# Side chains at the interface of a minibinder and a bacterial multicopper oxidase

The target is a bacterial multicopper oxidase domain-containing protein.

Target sequence: MDGSIPTGLSTLAPLTDPGPQPAREFSFDGMSKINGKVYDMADPGFTVPKGVTERWRFTTKGNAPHPVHVHGAYFQVASRVGGRGELFPWEYGWKDTVLLEDGETVDVLIRFDHSAVSGLYLMHCHKLEHEDMGMMTNFTVE

Starting binder sequence: GLKSVTVRIFPDKDPDRVSIFVVDLKGNVLSSVEVKNSDFSESFEVDEDAIFIIREDVEDEVIYLDLEIVVDGKTRKRRLMVLPGEFDLMILVR

Backbone model:
């Protein structure tokens, strides 16, 4: 796994699973909406506490794949249900993006705890067309 | 059809290692390039559904990367904060 091509896992310790209930759920729908909203830079979004491991749940009703990208922290994929059902070797380890496919529920474990991370951050679909159309949301780390 | 994709990376400090992998939606690795240090530019011809994985290995300090992705002449720019450790950024260029 040392310096390996995408099949490797990070040597960092895995996050402790806080349990099956997601702290947050996000639906990536259409070409531009997260939880029914197109990006609005004036909306501060939601607040995420530093140092707390959360389960975030991603779903979609179509126009997949959606590479879901989160700024300000890395995460680990905890589960993939309803589609492929498993991870490719290169999907293990620490990521800032997870592929969300039609019919899937993908859960990740995420913690914002680096001393340099505070303030306003983005989450968005990293498919360039959807990003251009505003498939993104703000959040604040504090 | 095939797309021309150029990836350019401009770190504010040299990372220990940067690798770029191109993978398909079936999980196969199509291409790989290791970046040693300094500013980097590499071009690829890929199918429209290819995934670019940029693996960063950063030893001690936070690094900021300016990332430019050019797809068929259209440029996108990102500034990334990269934490210490080994992490993967993934981009779908379609």
């Amino acid at each position: 796994m040392d310096g390996s091509i995408p099949t490797g896992l990070s040597t960092l310790a895995p996050l402790t699973d806080p349990g099956p209930q997601p702290a947050r759920e996000f639906s990536f729908d259409g070409m531009s909406k997260i939880n029914g909203k197109v990006y609005d830079m004036a909306d501060p979004g939601f607040t995420v506490p530093k140092g707390v491991t959360e389960r975030w749940r991603f779903t979609t009703k179509g126009n997949a794949p959606h590479p879901v990208h989160v700024h300000g922290a890395y995460f680990q994929v905890a589960s993939r249900v309803g589609g492929r059902g498993e991870l490719f070797p290169w999907e293990y380890g620490w990521k800032d993006t997870v592929l969300l496919e039609d019919g899937e529920t993908v859960d990740v474990l995420i913690r914002f705890d680096h001393s340099a991370v505070s303030g306003l951050y983005l989450m968005h679909c990293h498919k360039l067309e959807h990003e251009d159309m505003g498939m993104m949301t703000n959040f604040t780390v504090e | 059809g095939l797309k021309s994709v150029t990836v350019r990376i401009f770190p504010d400090k040299d990372p220990d290692r940067v690798s770029i992998f191109v993978v398909d939606l079936k999980g196969n690795v199509l291409s790989s390039v290791e970046v040693k240090n300094s500013d980097f530019s590499e071009s690829f011809e890929v199918d429209e559904d290819a995934i670019f994985i940029i693996r960063e290995d950063v030893e001690d300090e936070v690094i900021y990367l300016d990332l430019e992705i050019v797809v068929d002449g259209k440029t996108r720019k990102r500034r990334l904060m990269v934490l210490p450790g080994e992490f993967d950024l993934m981009i779908l260029v379609r």

All structures and effects on binding described here are computed predictions, not measurements.

## Near target W90, K95 and K127

Note on G27I/R94H: predicted binding stays about level. Binder loop residue G27 hydrogen-bonds to target W90 through its backbone, whereas isoleucine packs against target I5, F88 and W90. Histidine removes a positive charge beside target K127, but the backbone bond to target L128 shifts to binder L92. These exchanges may cancel, and the starting design remains the parent sequence.

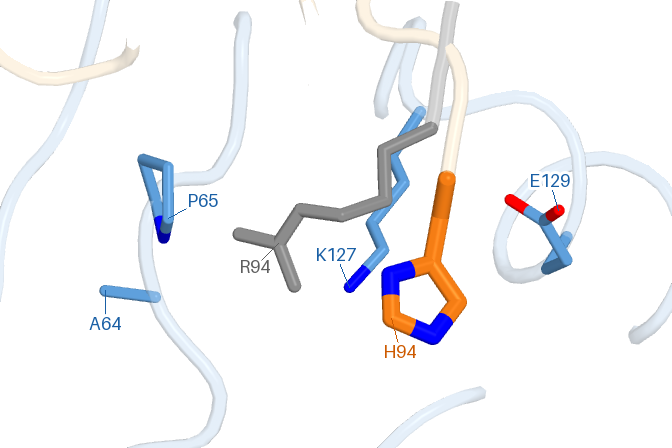
R94H near target K127 and E129, with the old side chain gray, the new one orange and target residues blue. These views use one predicted model apiece and draw its polar contacts as dashes; only those that persist from model to model count as bonds in the text.

With R55Q in place, predicted binding rises. The arginine, on binder strand 5, sits close to target K95, another positive charge. Glutamine makes no consistent target contact in this model, so the gain probably comes from relieving repulsion. This mutant becomes the parent sequence.

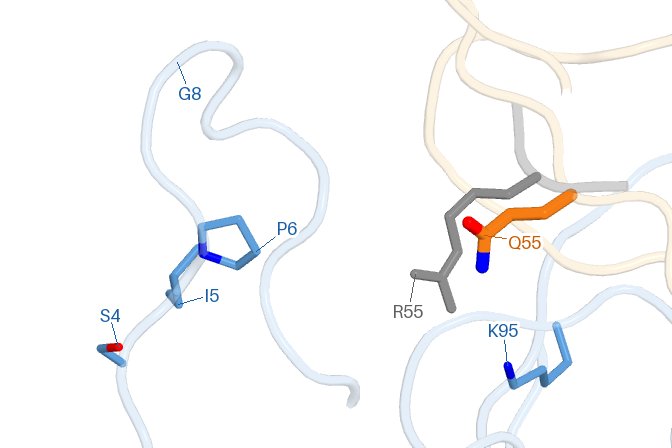
R55Q with target I5, P6 and K95.

## Binder strands 7 and 8 and their neighbors

Think of E59R/R76L as a predicted downgrade to binding. Binder loop position 59 has no lasting target contact with either side chain. On strand 7, R76 packs against target L128 and forms a salt bridge with target D132, while leucine keeps only the L128 contact. The missing charge pair is the likelier cause, and neither substitution is kept.

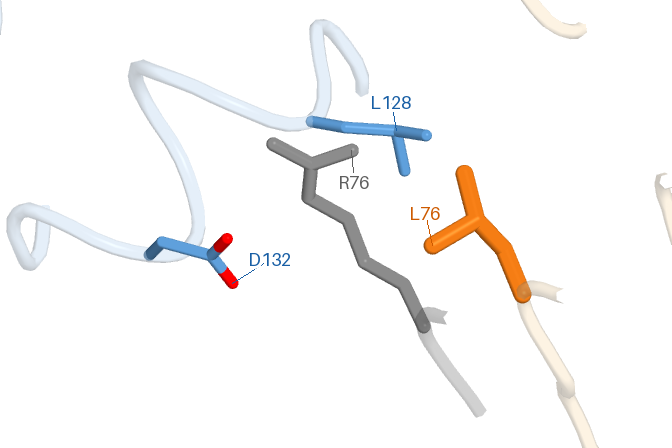
R76L with target L128 and D132.

Set against the parent sequence, I51L/L89T is predicted to bind better. Binder position 51 touches target L99 either way. On strand 8, threonine trades leucine's packing against target H69 and H126 for a hydrogen bond to target D96. A small hydroxyl-bearing side chain plausibly suits this polar spot, though the two effects cannot be separated. Both substitutions carry forward.

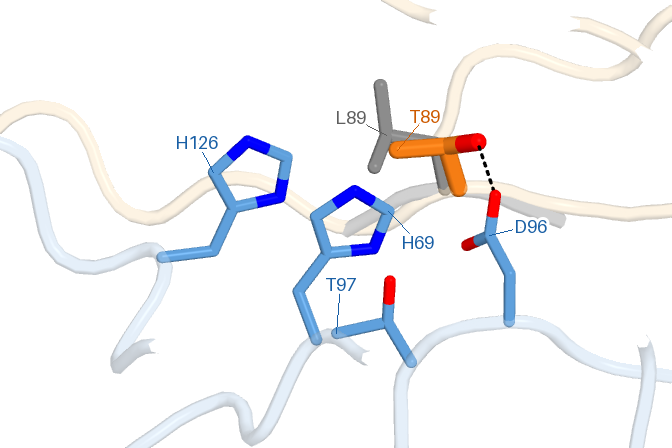
L89T with target H69, D96, T97 and H126.

After I91Y, the binder is predicted to bind more loosely. Tyrosine touches target H126 and L128 just as isoleucine does, but neighboring binder M90 loses its backbone hydrogen bond to target T97, and binder R78 leaves target L128. The larger ring may disturb how strand 8 sits. I91 stays.

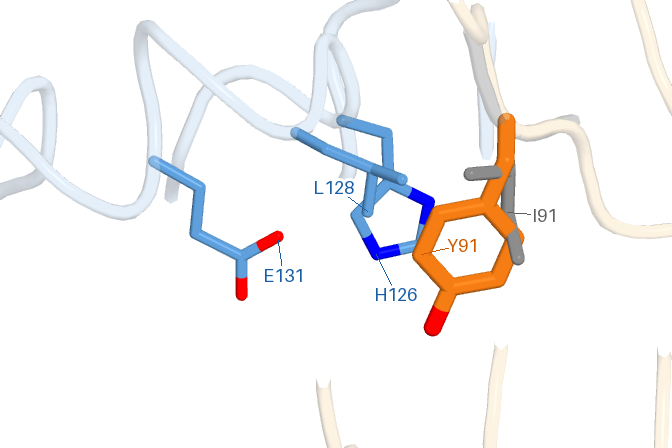
I91Y with target H126, L128 and E131.

The binder with R78E/L92M is expected to bind more avidly than the parent sequence. On strand 7, glutamate gives up arginine's salt bridges to target E131 and D132 and hydrogen-bonds to target H126, despite lying near the negative E131. In the loop after strand 8, methionine keeps leucine's backbone bonds to target H126 and L128 but loses contact with target P67. The new histidine bond may help, but the contacts do not readily explain a net gain. Both substitutions join the parent sequence.

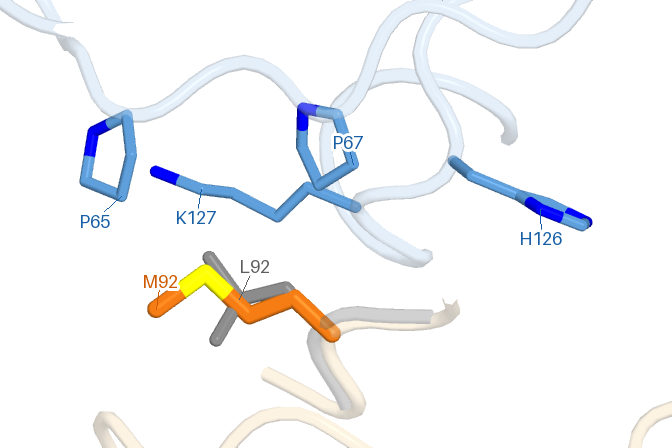
L92M with target P65, P67, H126 and K127.

Note on I53D/D88Y: predicted binding drops sharply. Binder I53, on strand 5, rests against target W90, which aspartate hardly reaches. On strand 8, tyrosine loses D88's salt bridge to target K95 and its backbone bond to target W94. Giving up hydrophobic packing and a charge pair together may explain the size of the drop. Both are discarded.

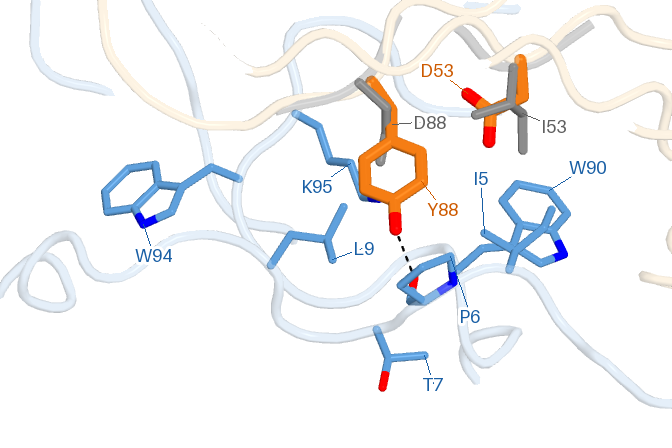
I53D and D88Y with target W90, W94 and K95.

## The loop by target F88 and the patch around H126

With K26F in place, predicted binding is essentially unchanged. Lysine and phenylalanine both only graze target F88 from this binder loop, so the new ring seems to find little to pack against. The parent sequence keeps K26.

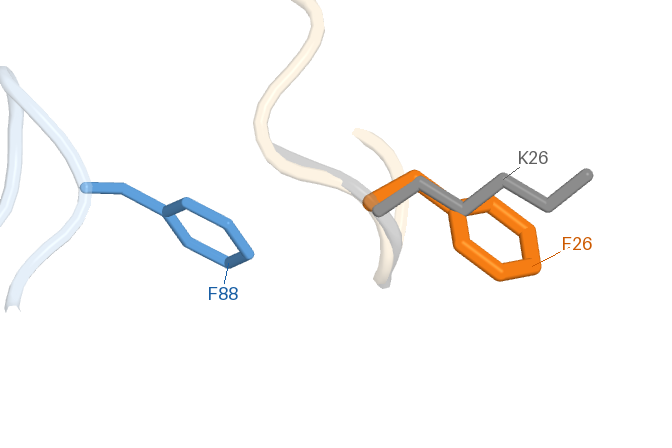
K26F beside target F88.

Think of G27K/E78Q as a major downgrade to predicted binding. Lysine replaces glycine's backbone bond to target W90 with packing against target F88, P89 and W90, and binder D88 loses its backbone bond to target W94. Glutamine looks harmless, bonding to both target H126 and E131. Since isoleucine was tolerated at 27 in another pair, a charge against these rings is a more plausible culprit than bulk, but either substitution could be responsible. Neither is kept.

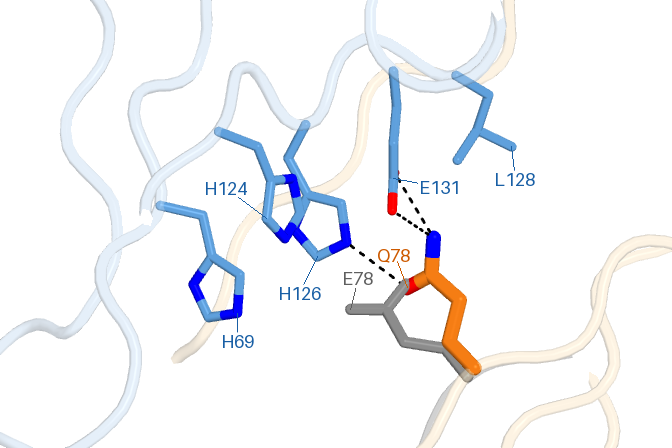
E78Q with target H126, L128 and E131.

Compared with the parent sequence, R76I/I91L shows inferior predicted binding. Like leucine before it, isoleucine at binder position 76 touches target L128 but cannot pair with target D132. Leucine at 91 holds on to target H126 and lets go of L128. Either loss could matter, so R76 and I91 both remain.

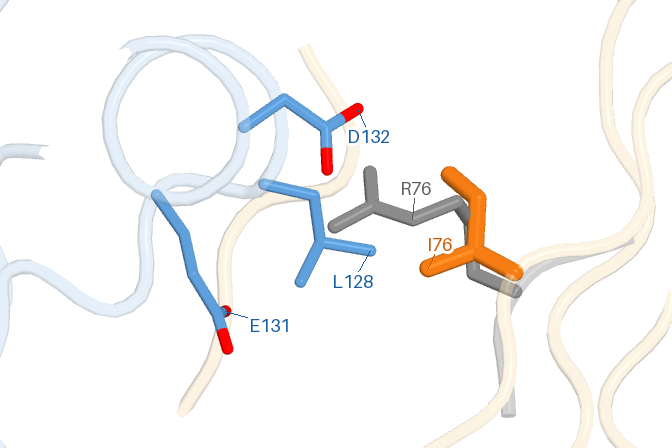
R76I with target L128, E131 and D132.

## Along binder strand 8

After E86I/M90E, the binder is predicted to bind less tightly. Isoleucine cannot make E86's hydrogen bond to the backbone of target G8. Binder M90 nestles among target P67, W90, T97 and L99, and glutamate keeps only T97 of these, while gaining a salt bridge to target K95. That charge pair apparently cannot offset the combined losses, and the mutant is dropped.

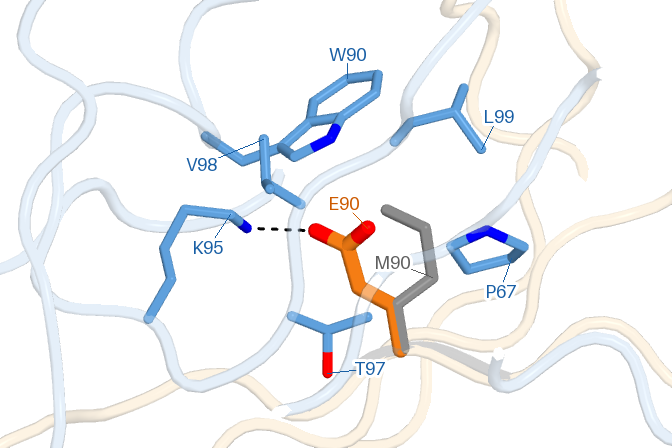
M90E with target P67, W90, K95, T97 and L99.

The binder with E86R/F87L is expected to bind less avidly than the parent sequence. Arginine also forfeits the bond to target G8 and only brushes the surface nearby. Binder F87 lies against target Y74, W94 and D96, whereas the smaller leucine no longer reaches W94. Lost aromatic packing may add to the lost hydrogen bond. Neither substitution carries forward.

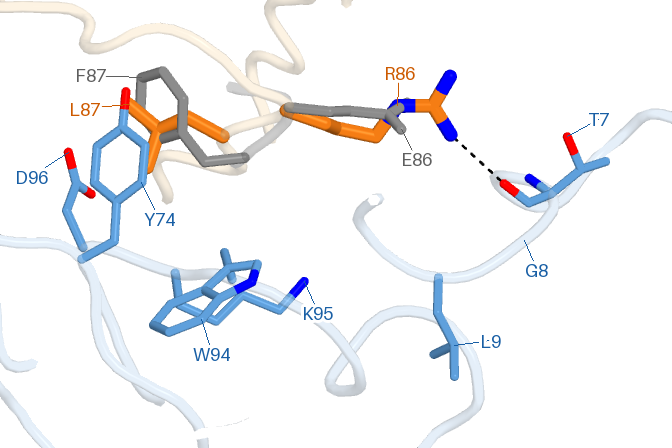
E86R and F87L with target G8, Y74, W94 and D96.

Note on S4T/M92L: predicted binding goes down. Binder position 4, on strand 1, makes no stable target contact before or after. Restoring leucine at 92 regains target P67, but binder M90 loses that proline, V93 leaves target L128, and R94 loses its backbone bond to target E129. Flexible methionine may let its neighbors settle better, although S4T cannot be ruled out. The parent sequence stands.

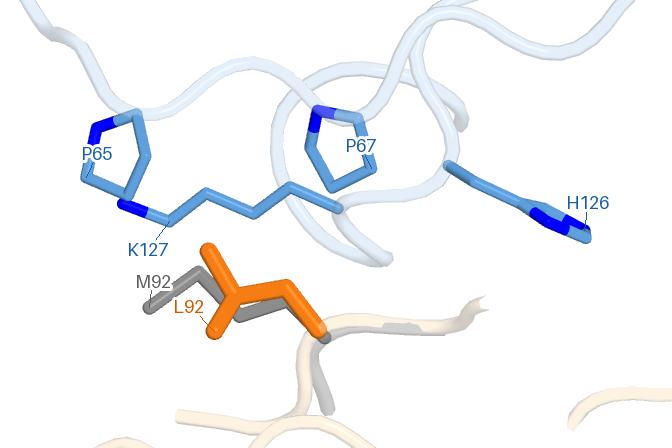
M92L with target P65, P67, H126 and K127.

## Binder strands 2 and 8 and the loop by target Y74

With V23A in place, predicted binding holds roughly steady. Alanine on binder strand 2 still touches target W90, and binder L51 now reaches that ring too, perhaps compensating for the smaller side chain. With no clear gain, V23 is retained.

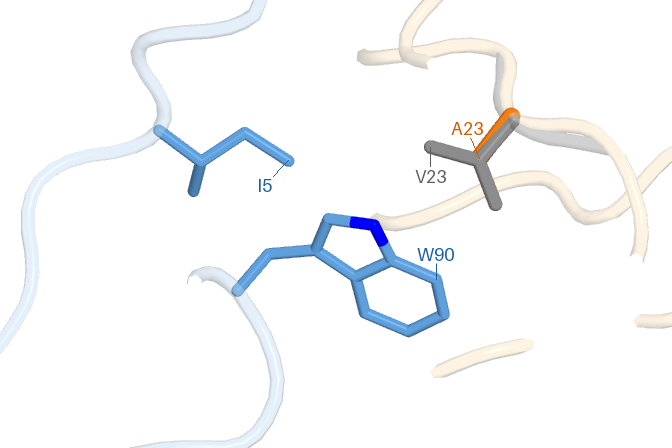
V23A with target I5 and W90.

Think of F21M/I91Y as a step down in predicted binding. Binder F21, on strand 2, covers target I5 and P6, while methionine contacts target W90 instead. Tyrosine at 91 this time loses target L128. Because I91Y is unfavorable alone, this mutant says little about methionine at 21. Both are set aside.

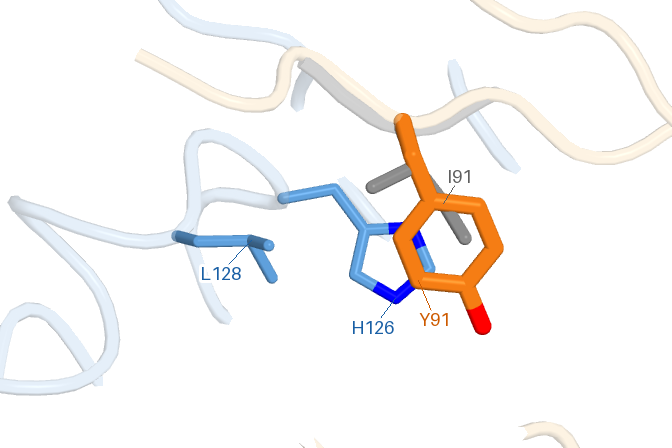
I91Y with target H126 and L128.

When F21Q/L83S is set against the parent sequence, its predicted binding is weaker. Glutamine abandons target I5 and P6. Binder loop residue L83 packs against target Y74, H114 and V117 and makes a backbone bond to Y74, whereas serine scarcely meets Y74. Both substitutions put polar groups in place of hydrophobic contacts, a likely cause of the decline, and neither is kept.

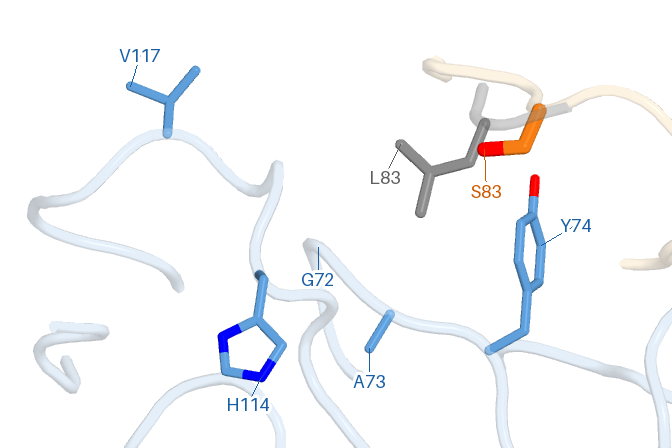
L83S with target Y74, H114 and V117.

After D88R, the binder is predicted to bind more loosely. Arginine preserves the backbone bonds to target W94 and D96 and adds bonds to the backbone of target W90 and Y92. However, the salt bridge to target K95 disappears, as does binder G27's bond to target W90. Together with the earlier D88Y-containing mutant, this suggests that the negative charge matters. D88 stays.

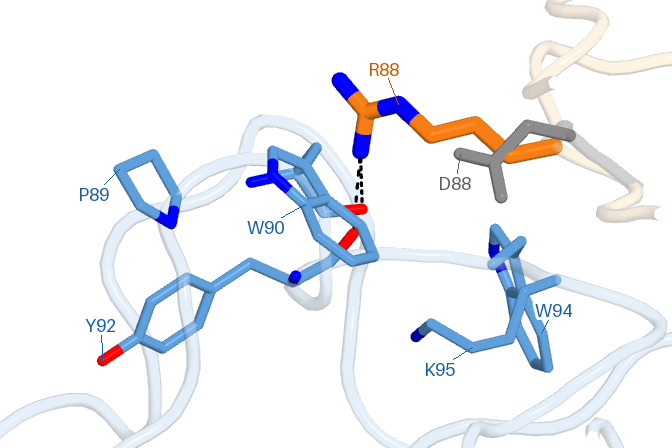
D88R with target W90, Y92, W94 and K95.

## What the target wants from a binder

The best design carries I51L/R55Q/R78E/L89T/L92M. It is predicted to bind far better than the starting design, with a confidently modelled interface.

Final binder sequence: GLKSVTVRIFPDKDPDRVSIFVVDLKGNVLSSVEVKNSDFSESFEVDEDALFIIQEDVEDEVIYLDLEIVVDGKTRKERLMVLPGEFDTMIMVR

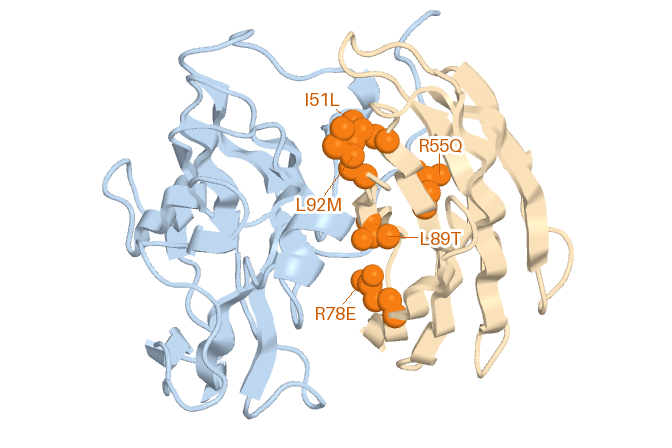
The final complex, with the target pale blue, the binder pale orange and side chains that differ from the start as orange spheres.

The predictions favor an interface built on binder strand 8 and the following loop, whose backbone bonds to target W94, D96, T97, H126, L128 and E129. Along it, they favor an acid at 88 for target K95, a small polar threonine at 89 for target D96 and T97, and isoleucine rather than tyrosine at 91. Glutamine rather than arginine at 55 also suits the neighborhood of target K95.

Other preferences rest on paired substitutions and are less certain. Hydrophobic side chains are favored at binder F21 for target I5 and P6, I53 for target W90, L83 and F87 around target Y74, M90 near target P67 and L99, and M92 beside target P65. The favored polar contacts join binder R76 to target D132, E78 to target H126, and E86 to the backbone of target G8. Binder positions 23 and 26 appear more forgiving.

The changes to avoid, on these predictions, are positive charge near target K95, polar replacements for the hydrophobic contacts, loss of the salt bridges at 76 and 88, a bulky ring at 91, and possibly lysine at 27.